# Fitting a minibinder to the pocket and rim of an EthD domain

This site on an EthD domain-containing protein poses a mixed chemical problem. A pocket lined with methionines, aromatic rings and branched hydrocarbons lies beside a rim of glutamates and arginines. A binder has to cover the greasy surface while offering partners to the polar groups it takes out of water.

The target sequence is: MFKVVMPIKRKPGMSKAEFEAYYENNHRLIGEKYLRGYAHKYTRRYLHNLVDESGVDQEDPEYDVLLEAWYPDEETFREFLESISTPEITDEIETDEEKFMDRTNMRMYLIQESISDF

The starting design, an 80-residue minibinder, is: MRRFSPAARESIRRIREDRALMRLALRRLLRYWREGVPAEEAIRRLDEEGLITEEAREVLREAYAKGLVYDLLAEFAPPI

Modelled complex:
């Protein structure tokens, strides 16, 4: 399994609830359209502060969501990257991301897992 | 281990404002790479097609030589 993650921060001035709603109701549909036939898993992992223990709930996490996509292998991930790299598709995706994402410093990372047994 | 040089990483950071052109160049470069085009010829063809800037040239040459063309494409991929 080839697993990638992109941490994403919401657009300034948008509430966390508005961000989650927009992603799940709009951008997710675009993602599913292009990931169909490539990704095994497509996951938005929304981050929330732990339950307030000190009343410091005013500080947001550095990122609002961890966007994950899991592919059967690296070759499938590479085919996906190439499939969405055309101007028409990148314009569609980027036009929508401008509505709800902070686009500064977004980067994709490879996930390497080390798993403990209990 | 897949690694761009520090100079290439700095250039990647600077040219992210030209993502559309870079993606077009990378799509063409991938075709050349699969066809086995020699590195200098591949870069020359991109130049002739108007697909690269002077700053992007060295990044693309490094990616081609090191087999990092897909890694570079990932650096410019839009989030889904």
């Amino acid at each position: 399994m080839f697993k990638v993650v992109m941490p994403i921060k919401r657009k300034p001035g948008m509430s966390k609830a508005e961000f989650e709603a927009y992603y799940e109701n709009n951008h997710r549909l675009i993602g599913e359209k292009y990931l169909r036939g490539y990704a095994h898993k497509y996951t938005r992992r929304y981050l929330h502060n732990l339950v307030d223990e000190s009343g410091v709930d005013q500080e947001d996490p550095e990122y609002d969501v961890l966007l994950e996509a899991w592919y059967p292998d690296e070759e499938t991930f590479r085919e996906f990257l190439e499939s969405i790299s055309t101007p028409e598709i990148t314009d569609e995706i980027e036009t929508d991301e401008e509505k709800f994402m902070d686009r500064t410093n977004m980067r994709m990372y490879l996930i390497q897992e080390s798993i403990s047994d209990f | 281990m897949r690694r761009f040089s520090p100079a290439a990483r700095e250039s990647i950071r600077r040219i992210r404002e030209d993502r559309a052109l870079m993606r077009l160049a990378l799509r063409r470069l991938l075709r050349y790479w699969r066809e086995g085009v020699p590195a200098e010829e591949a870069i020359r063809r991109l130049d002739e097609e108007g697909l690269i800037t002077e700053e992007a040239r060295e990044v693309l040459r490094e990616a081609y030589a090191k087999g990092l063309v897909y890694d570079l494409l990932a650096e410019f991929a839009p989030p889904i």

All structures and outcomes here come from a structure prediction model, so real binding may differ.

The binder lays helices 2 and 5 against the rim and reaches into the pocket with its tail, Pro78, Pro79 and Ile80. Each round makes one or more swaps in the incumbent, the best design so far, and is compared with it.

## The charged rim

Round 1. Binder Glu75, on helix 5, forms a salt bridge with target Arg107. What does Glu75Gln do?

Result: Predicted affinity is lower, and the starting design stays. Gln75 makes no lasting contact with the target. Glutamine is about the same size as glutamate but neutral, which suggests that the charge matters.

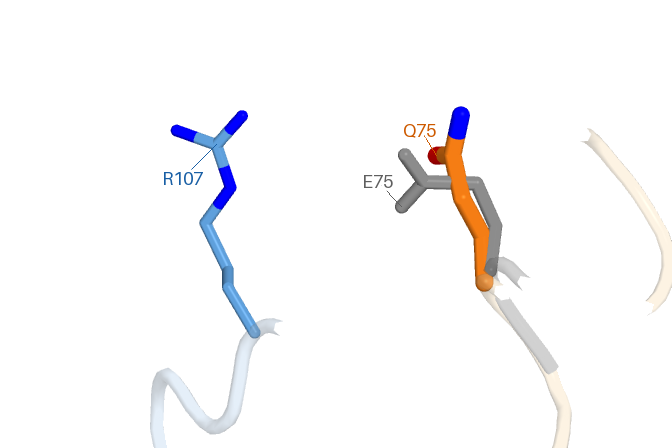
Glu75Gln beside target Arg107, with the old side chain in gray, the new one in orange and the target in blue. Here and below, any dashes link polar atoms that lie close in one sampled model; the text counts only contacts that most of the models share.

Round 2. Binder Tyr70, on helix 5, rests against target Arg78. How does Tyr70Glu fare?

Result: It ranks far lower, and the binder cannot be placed with confidence. Glutamate could pair with arginine, but apparently that cannot replace the broad surface of a ring.

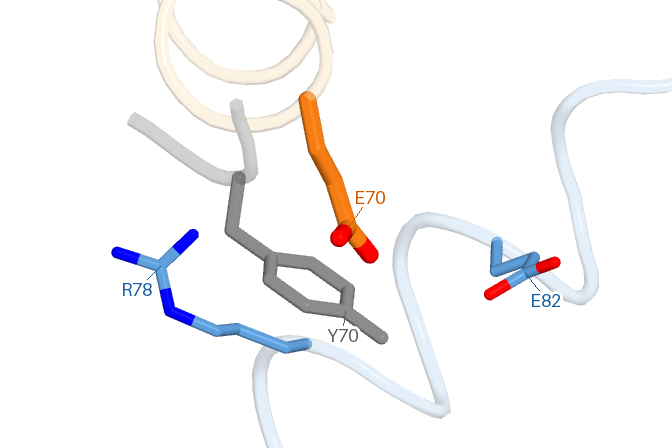
Tyr70Glu with target Arg78 and Glu82.

Round 3. Binder Arg23, on helix 2, lies against target Thr90 and forms a salt bridge with target Glu94. What follows from Arg23Tyr?

Result: Computed binding goes down sharply, leaving no reliable model of the complex. Tyrosine lacks arginine's positive charge and flexible reach, so losing the bridge is a likely cause.

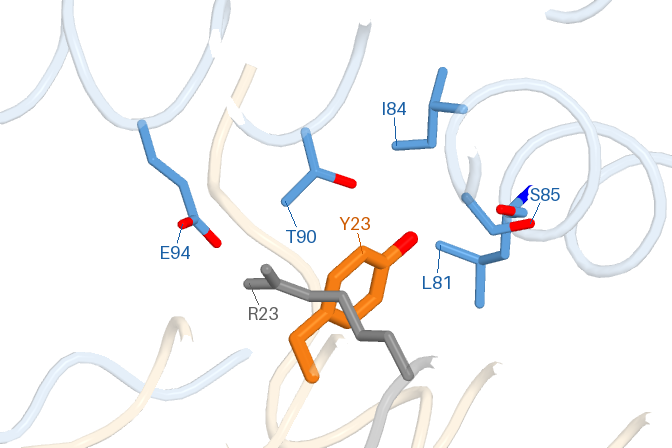
Arg23Tyr with target Ser85, Thr90 and Glu94.

## The tail and its flanking salt bridges

Round 4. Binder Pro79 touches target Met6, Glu97, Met101 and Met106, and its backbone hydrogen-bonds to target His27. What happens with Pro79Tyr?

Result: Predicted affinity increases, and this design becomes the incumbent. Tyr79 keeps the methionines and His27, reaches target Ile8 and Arg107, and hydrogen-bonds to the backbone of target Met106 and Arg107. Its own backbone now bonds to target Glu97, using an amide hydrogen that proline lacks. Either the ring or the freed backbone could explain the gain. Elsewhere, binder Tyr70 gains a hydrogen bond to target Glu82, while binder Pro78 loses touch with target Glu94.

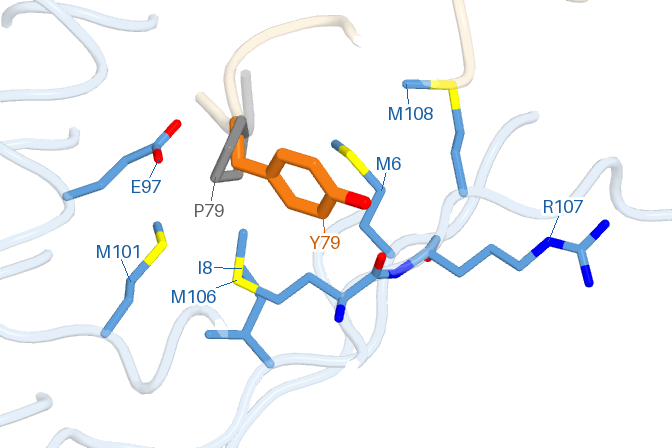
Pro79Tyr among target Met6, Ile8, Glu97, Met101, Met106 and Arg107.

Round 5. Binder Glu75 pairs with target Arg107. What is the effect of Glu75Asp?

Result: The design ranks lower. Asp75 has no stable target partner, and the hydrogen bond from binder Tyr70 to target Glu82 disappears. Aspartate keeps the charge but is one carbon shorter, so this position seems to need reach as well as charge.

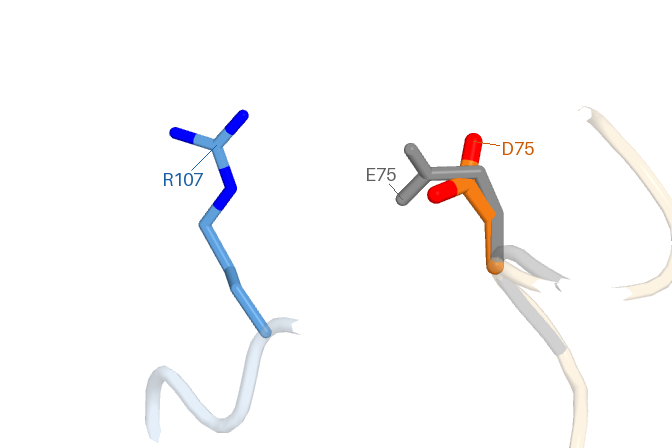
Glu75Asp beside target Arg107.

Round 6. Binder Arg23 contacts target Thr90 and Glu94, while binder Arg34 forms a salt bridge with target Glu82. What comes of Arg23Gly with Arg34Val?

Result: Predicted affinity is much lower, and the binder's placement becomes uncertain. Removing positive charges that face an acidic rim is a plausible cause, and glycine may also loosen helix 2. The share of each swap is unknown.

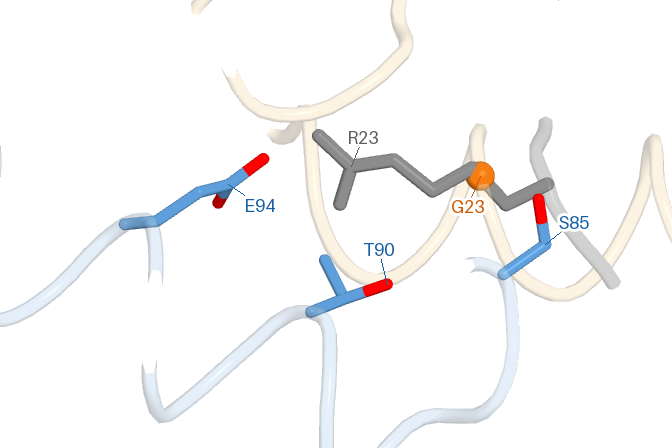
Arg23Gly with target Ser85, Thr90 and Glu94.

Round 7. Binder Ala63, on helix 4, has no regular target contact, whereas binder Pro78 nestles against target Ile84, Thr90 and Ile93. How do Ala63Phe and Pro78Arg fare together?

Result: Computed binding goes down steeply, with no dependable bound arrangement. A long, charged arginine may suit this largely nonpolar patch poorly, though the phenylalanine could also disturb the binder's fold.

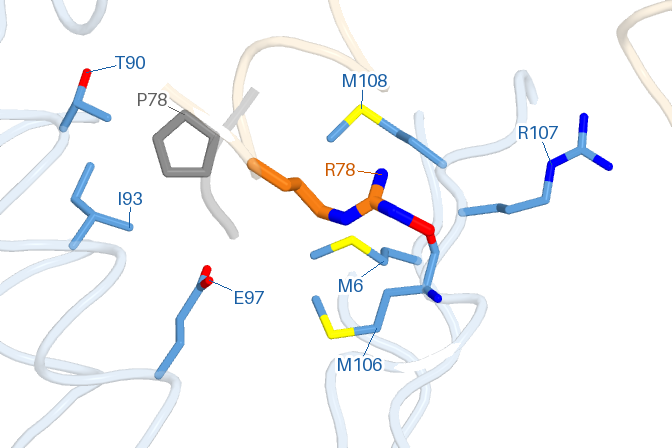
Pro78Arg with target Thr90, Ile93, Glu97 and Arg107.

Round 8. Binder Ala65, on helix 4, makes no sustained target contact, and binder Tyr79 touches target Met6, Ile8, Met101, Met106 and Arg107. What do Ala65Glu and Tyr79Ala do?

Result: The pair ranks higher, and both swaps enter the incumbent. Glu65 also has no steady partner on the target. Ala79 gives up the ring's contacts but touches the same methionines and target Glu97, and keeps the backbone bonds to target His27 and Glu97. The ring therefore looks dispensable, and the backbone amide shared by alanine and tyrosine may be what counts. Neither swap can be credited alone.

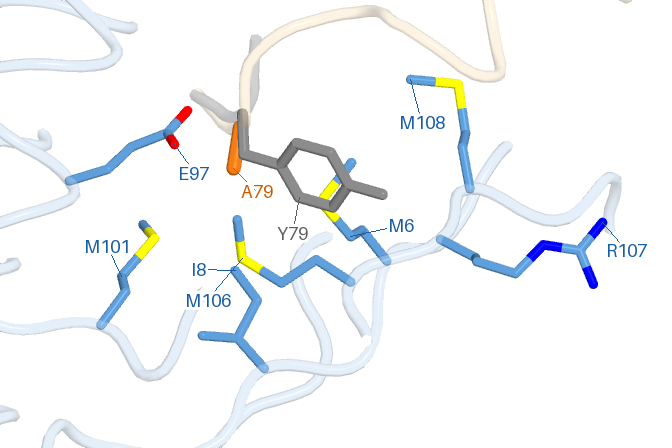
Tyr79Ala among target Met6, Ile8, Glu97, Met101 and Met106.

## The helical face and the pocket

Round 9. Binder Tyr70 leans on target Arg78, and binder Ala79 sits among target Met6, Glu97, Met101 and Met106. What happens with Tyr70Glu and Ala79Ile?

Result: Predicted affinity decreases greatly. Ile79 keeps alanine's contacts, and Glu70 forms a salt bridge with target Arg78 but lies near the like charge of target Glu82. On helix 2, binder Arg19 loses its bridge to target Glu94, and binder Leu24 leaves target Pro87. Tyr70Glu is harmful alone in round 2, making it the stronger suspect.

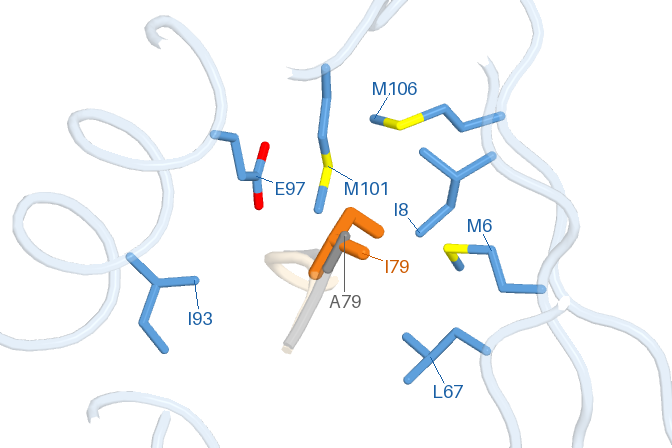
Ala79Ile among target Met6, Leu67, Ile93, Glu97, Met101 and Met106.

Round 10. Binder Ala74, on helix 5, touches target Leu81, while binder Ala79 faces the pocket's methionines. Where do Ala74Val and Ala79Tyr leave the design?

Result: It ranks far lower, and no trustworthy complex emerges. Tyrosine fits at position 79 in round 4, so crowding by the branched valine against target Leu81 is a reasonable but unproven explanation.

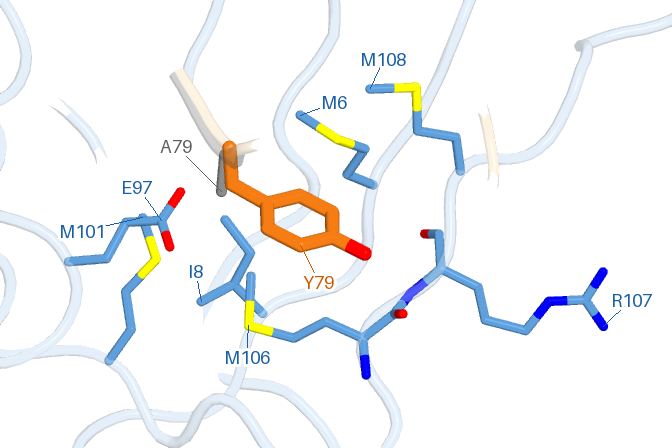
Ala79Tyr with target Met6, Ile8, Met101, Met106 and Arg107.

Round 11. With binder Tyr70 against target Arg78 and binder Ala79 against the methionines, what is the effect of Tyr70Lys plus Ala79Ile?

Result: Computed binding goes down markedly, and the binder finds no convincing position. Lysine removes the ring and would put a positive charge beside an arginine, probably a poor match, although isoleucine may contribute.

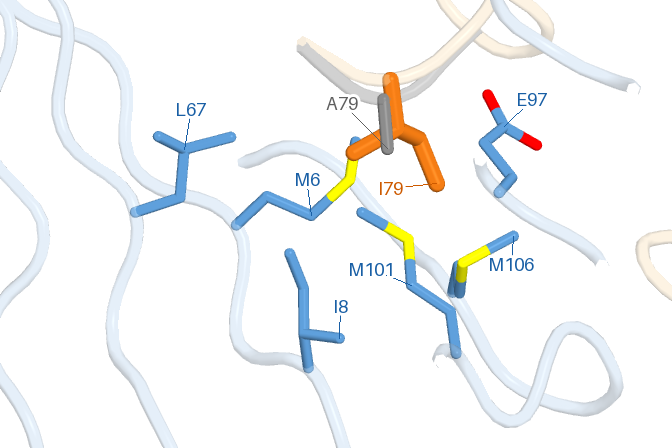
Ala79Ile with target Met6, Ile8, Glu97, Met101 and Met106.

Round 12. Binder Leu30, on helix 2, lies against target Glu82, and binder Tyr70 against target Arg78. What follows from Leu30Val and Tyr70Leu?

Result: Predicted affinity is far lower. Leu70 still meets target Arg78, but Val30 only grazes target Glu82. Binder Arg27 trades its hydrogen bonds to target Ser85 and the Glu82 backbone for a bond to the Ser85 backbone, and binder Leu24 loses target Pro87. The smaller side chains may together let the helices settle less snugly.

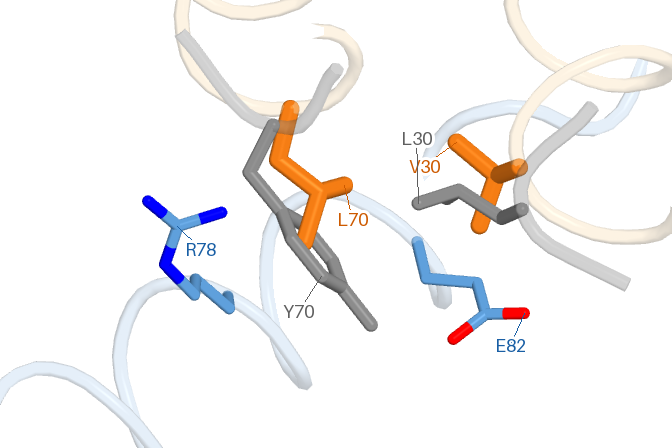
Tyr70Leu and Leu30Val with target Arg78 and Glu82.

Round 13. Binder Ile80 tucks against target Gly31, Leu35, Phe80 and Ile93, with backbone hydrogen bonds to target Tyr23 and Tyr42. What does Ile80Val do?

Result: Predicted affinity is about the same, and the incumbent keeps isoleucine. Val80 loses only the contact with target Ile93, suggesting that the extra carbon adds little.

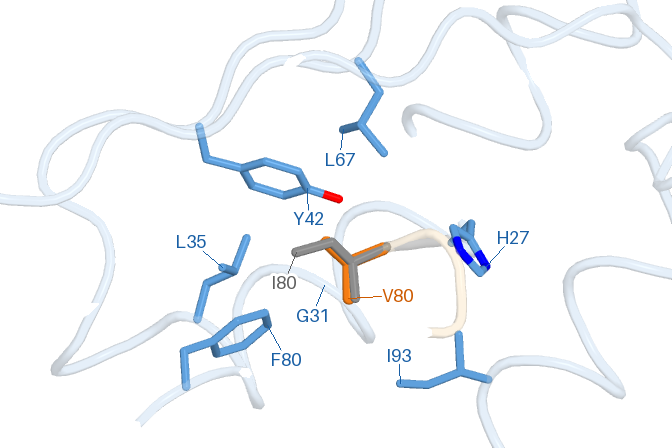
Ile80Val among target Gly31, Leu35, Tyr42, Phe80 and Ile93.

Round 14. Binder Leu30 contacts target Glu82, and binder Asp71, on helix 5, just brushes target Arg78. How do Leu30Ile and Asp71Glu fare?

Result: Computed binding goes up, and both swaps are carried forward. Ile30 stays against target Glu82, which binder Tyr70 and Leu73 now touch too. Glu71 forms a salt bridge with target Arg78, despite lying near target Glu74. The longer acid's reach is a plausible reason, but isoleucine's part cannot be separated.

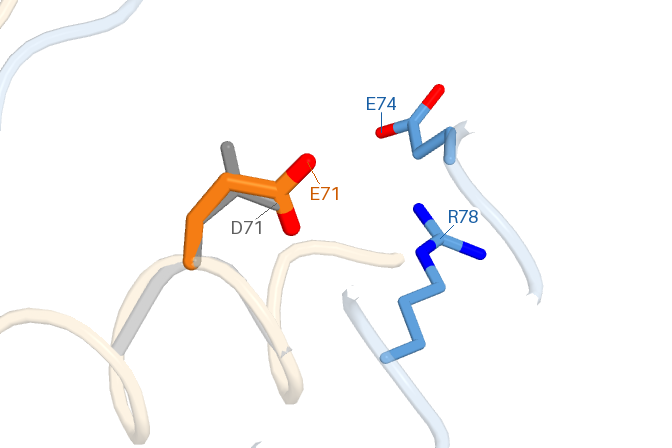
Asp71Glu with target Glu74 and Arg78.

## The pocket's entrance, interior and rim

Round 15. Binder Pro78 sits against target Ile84, Thr90 and Ile93. What comes of Pro78Tyr?

Result: The design ranks much lower. Tyr78 keeps target Thr90 and Ile93, adds Glu94 and Glu97 and hydrogen-bonds to Glu94, but leaves Ile84. Binder Arg19 and Arg23 both lose their salt bridges to target Glu94. The ring seems to gain its contacts at the expense of more valuable ones, and proline's rigidity may be missed too.

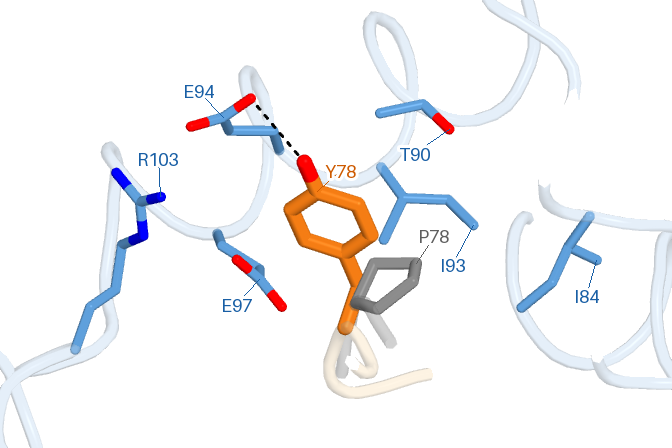
Pro78Tyr with target Ile84, Thr90, Ile93, Glu94 and Glu97.

Round 16. Binder Ile80 still touches target Gly31, Leu35, Phe80 and Ile93, and its backbone now bonds to target His27 as well as Tyr23 and Tyr42. What does Ile80Val do in this setting?

Result: Computed binding is essentially unchanged, so isoleucine stays. Val80 loses target Ile93 and the His27 bond, and the remaining contacts appear to be enough.

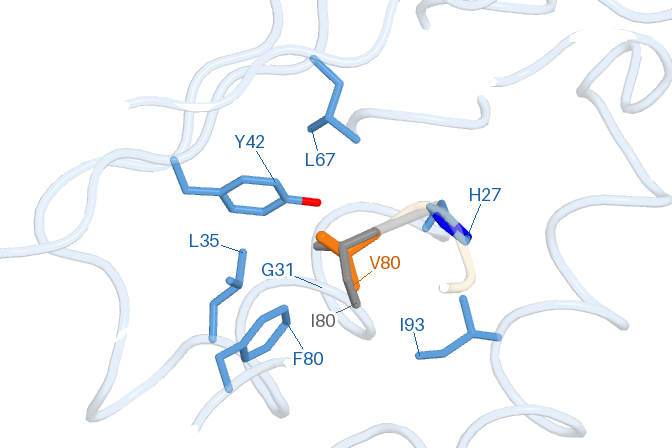
Ile80Val with target His27, Leu35, Tyr42, Phe80 and Ile93.

Round 17. Binder Tyr70 touches target Arg78 and Glu82, and binder Ala79 touches target Glu97 and the methionines. What happens with Tyr70Phe and Ala79Tyr?

Result: Predicted affinity decreases. Phe70 keeps target Arg78 but loses Glu82. Tyr79 reaches target Ile8 and Arg107 and hydrogen-bonds to the target backbone from Met106 to Met108. The cost may lie in the missing hydroxyl at position 70, the bulk at position 79, or both. Added contacts evidently do not guarantee a higher rank.

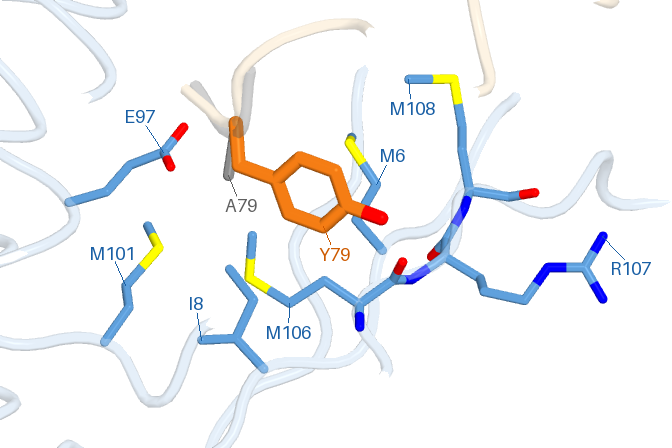
Ala79Tyr with target Ile8, Met106, Arg107 and Met108.

Round 18. Binder Pro78 meets target Ile84, Thr90 and Ile93, next to binder Ala79 among the methionines. How do Pro78Arg and Ala79Phe fare?

Result: Predicted affinity is much lower, with no credible placement of the binder. Every replacement of Pro78 tried comes with a large drop, which points to the arginine without clearing the phenylalanine.

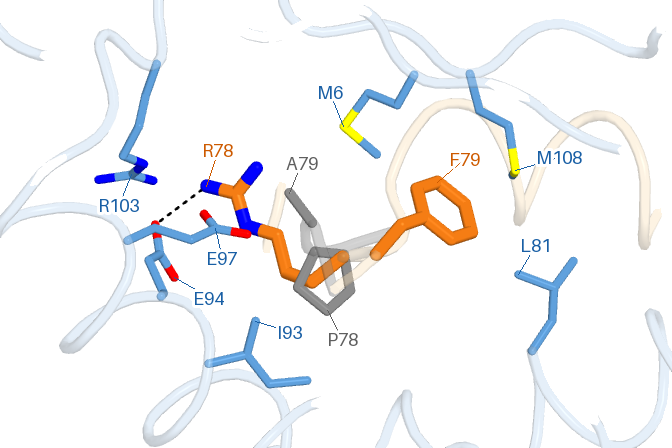
Pro78Arg and Ala79Phe with target Met6, Ile93, Glu94, Glu97 and Arg103.

## The whole interface

The best design is the incumbent from round 14, which differs from the start by Leu30Ile, Ala65Glu, Asp71Glu and Pro79Ala. It ranks far higher than the starting design, and its interface is predicted with confidence.

Its sequence is: MRRFSPAARESIRRIREDRALMRLALRRLIRYWREGVPAEEAIRRLDEEGLITEEAREVLREAYEKGLVYELLAEFAPAI

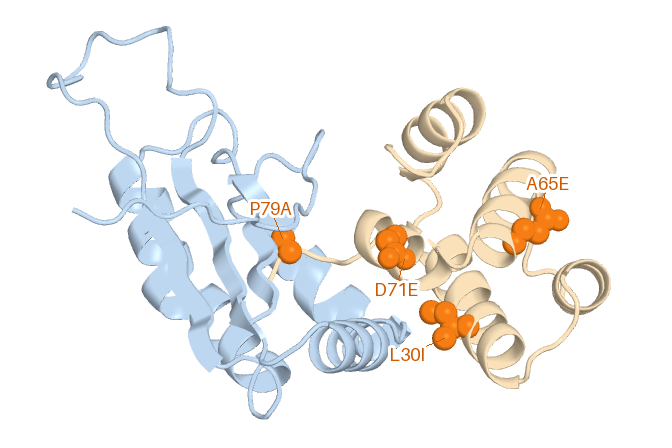
The final complex, with the target in pale blue, the binder in pale orange and side chains that differ from the start as orange spheres.

In the pocket, the predictions favor a compact binder tail: proline at 78, a residue at 79 whose backbone can donate a hydrogen bond to target Glu97, with alanine sufficient, and isoleucine or valine at 80.

On helix 5, they favor tyrosine at 70 against target Arg78 and Glu82, probably a small residue at 74, and glutamates at 71 and 75, long enough to reach target Arg78 and Arg107. On helix 2, the favored design has isoleucine at 30 and keeps arginines at 19, 23, 27 and 34, facing target Glu94, Ser85 and Glu82, though only Arg23 among these arginines is swapped alone.

The predictions argue against a large residue at binder position 78, a charged one at 70, a shorter or neutral one at 75, and any new contact that displaces the salt bridges to target Glu94.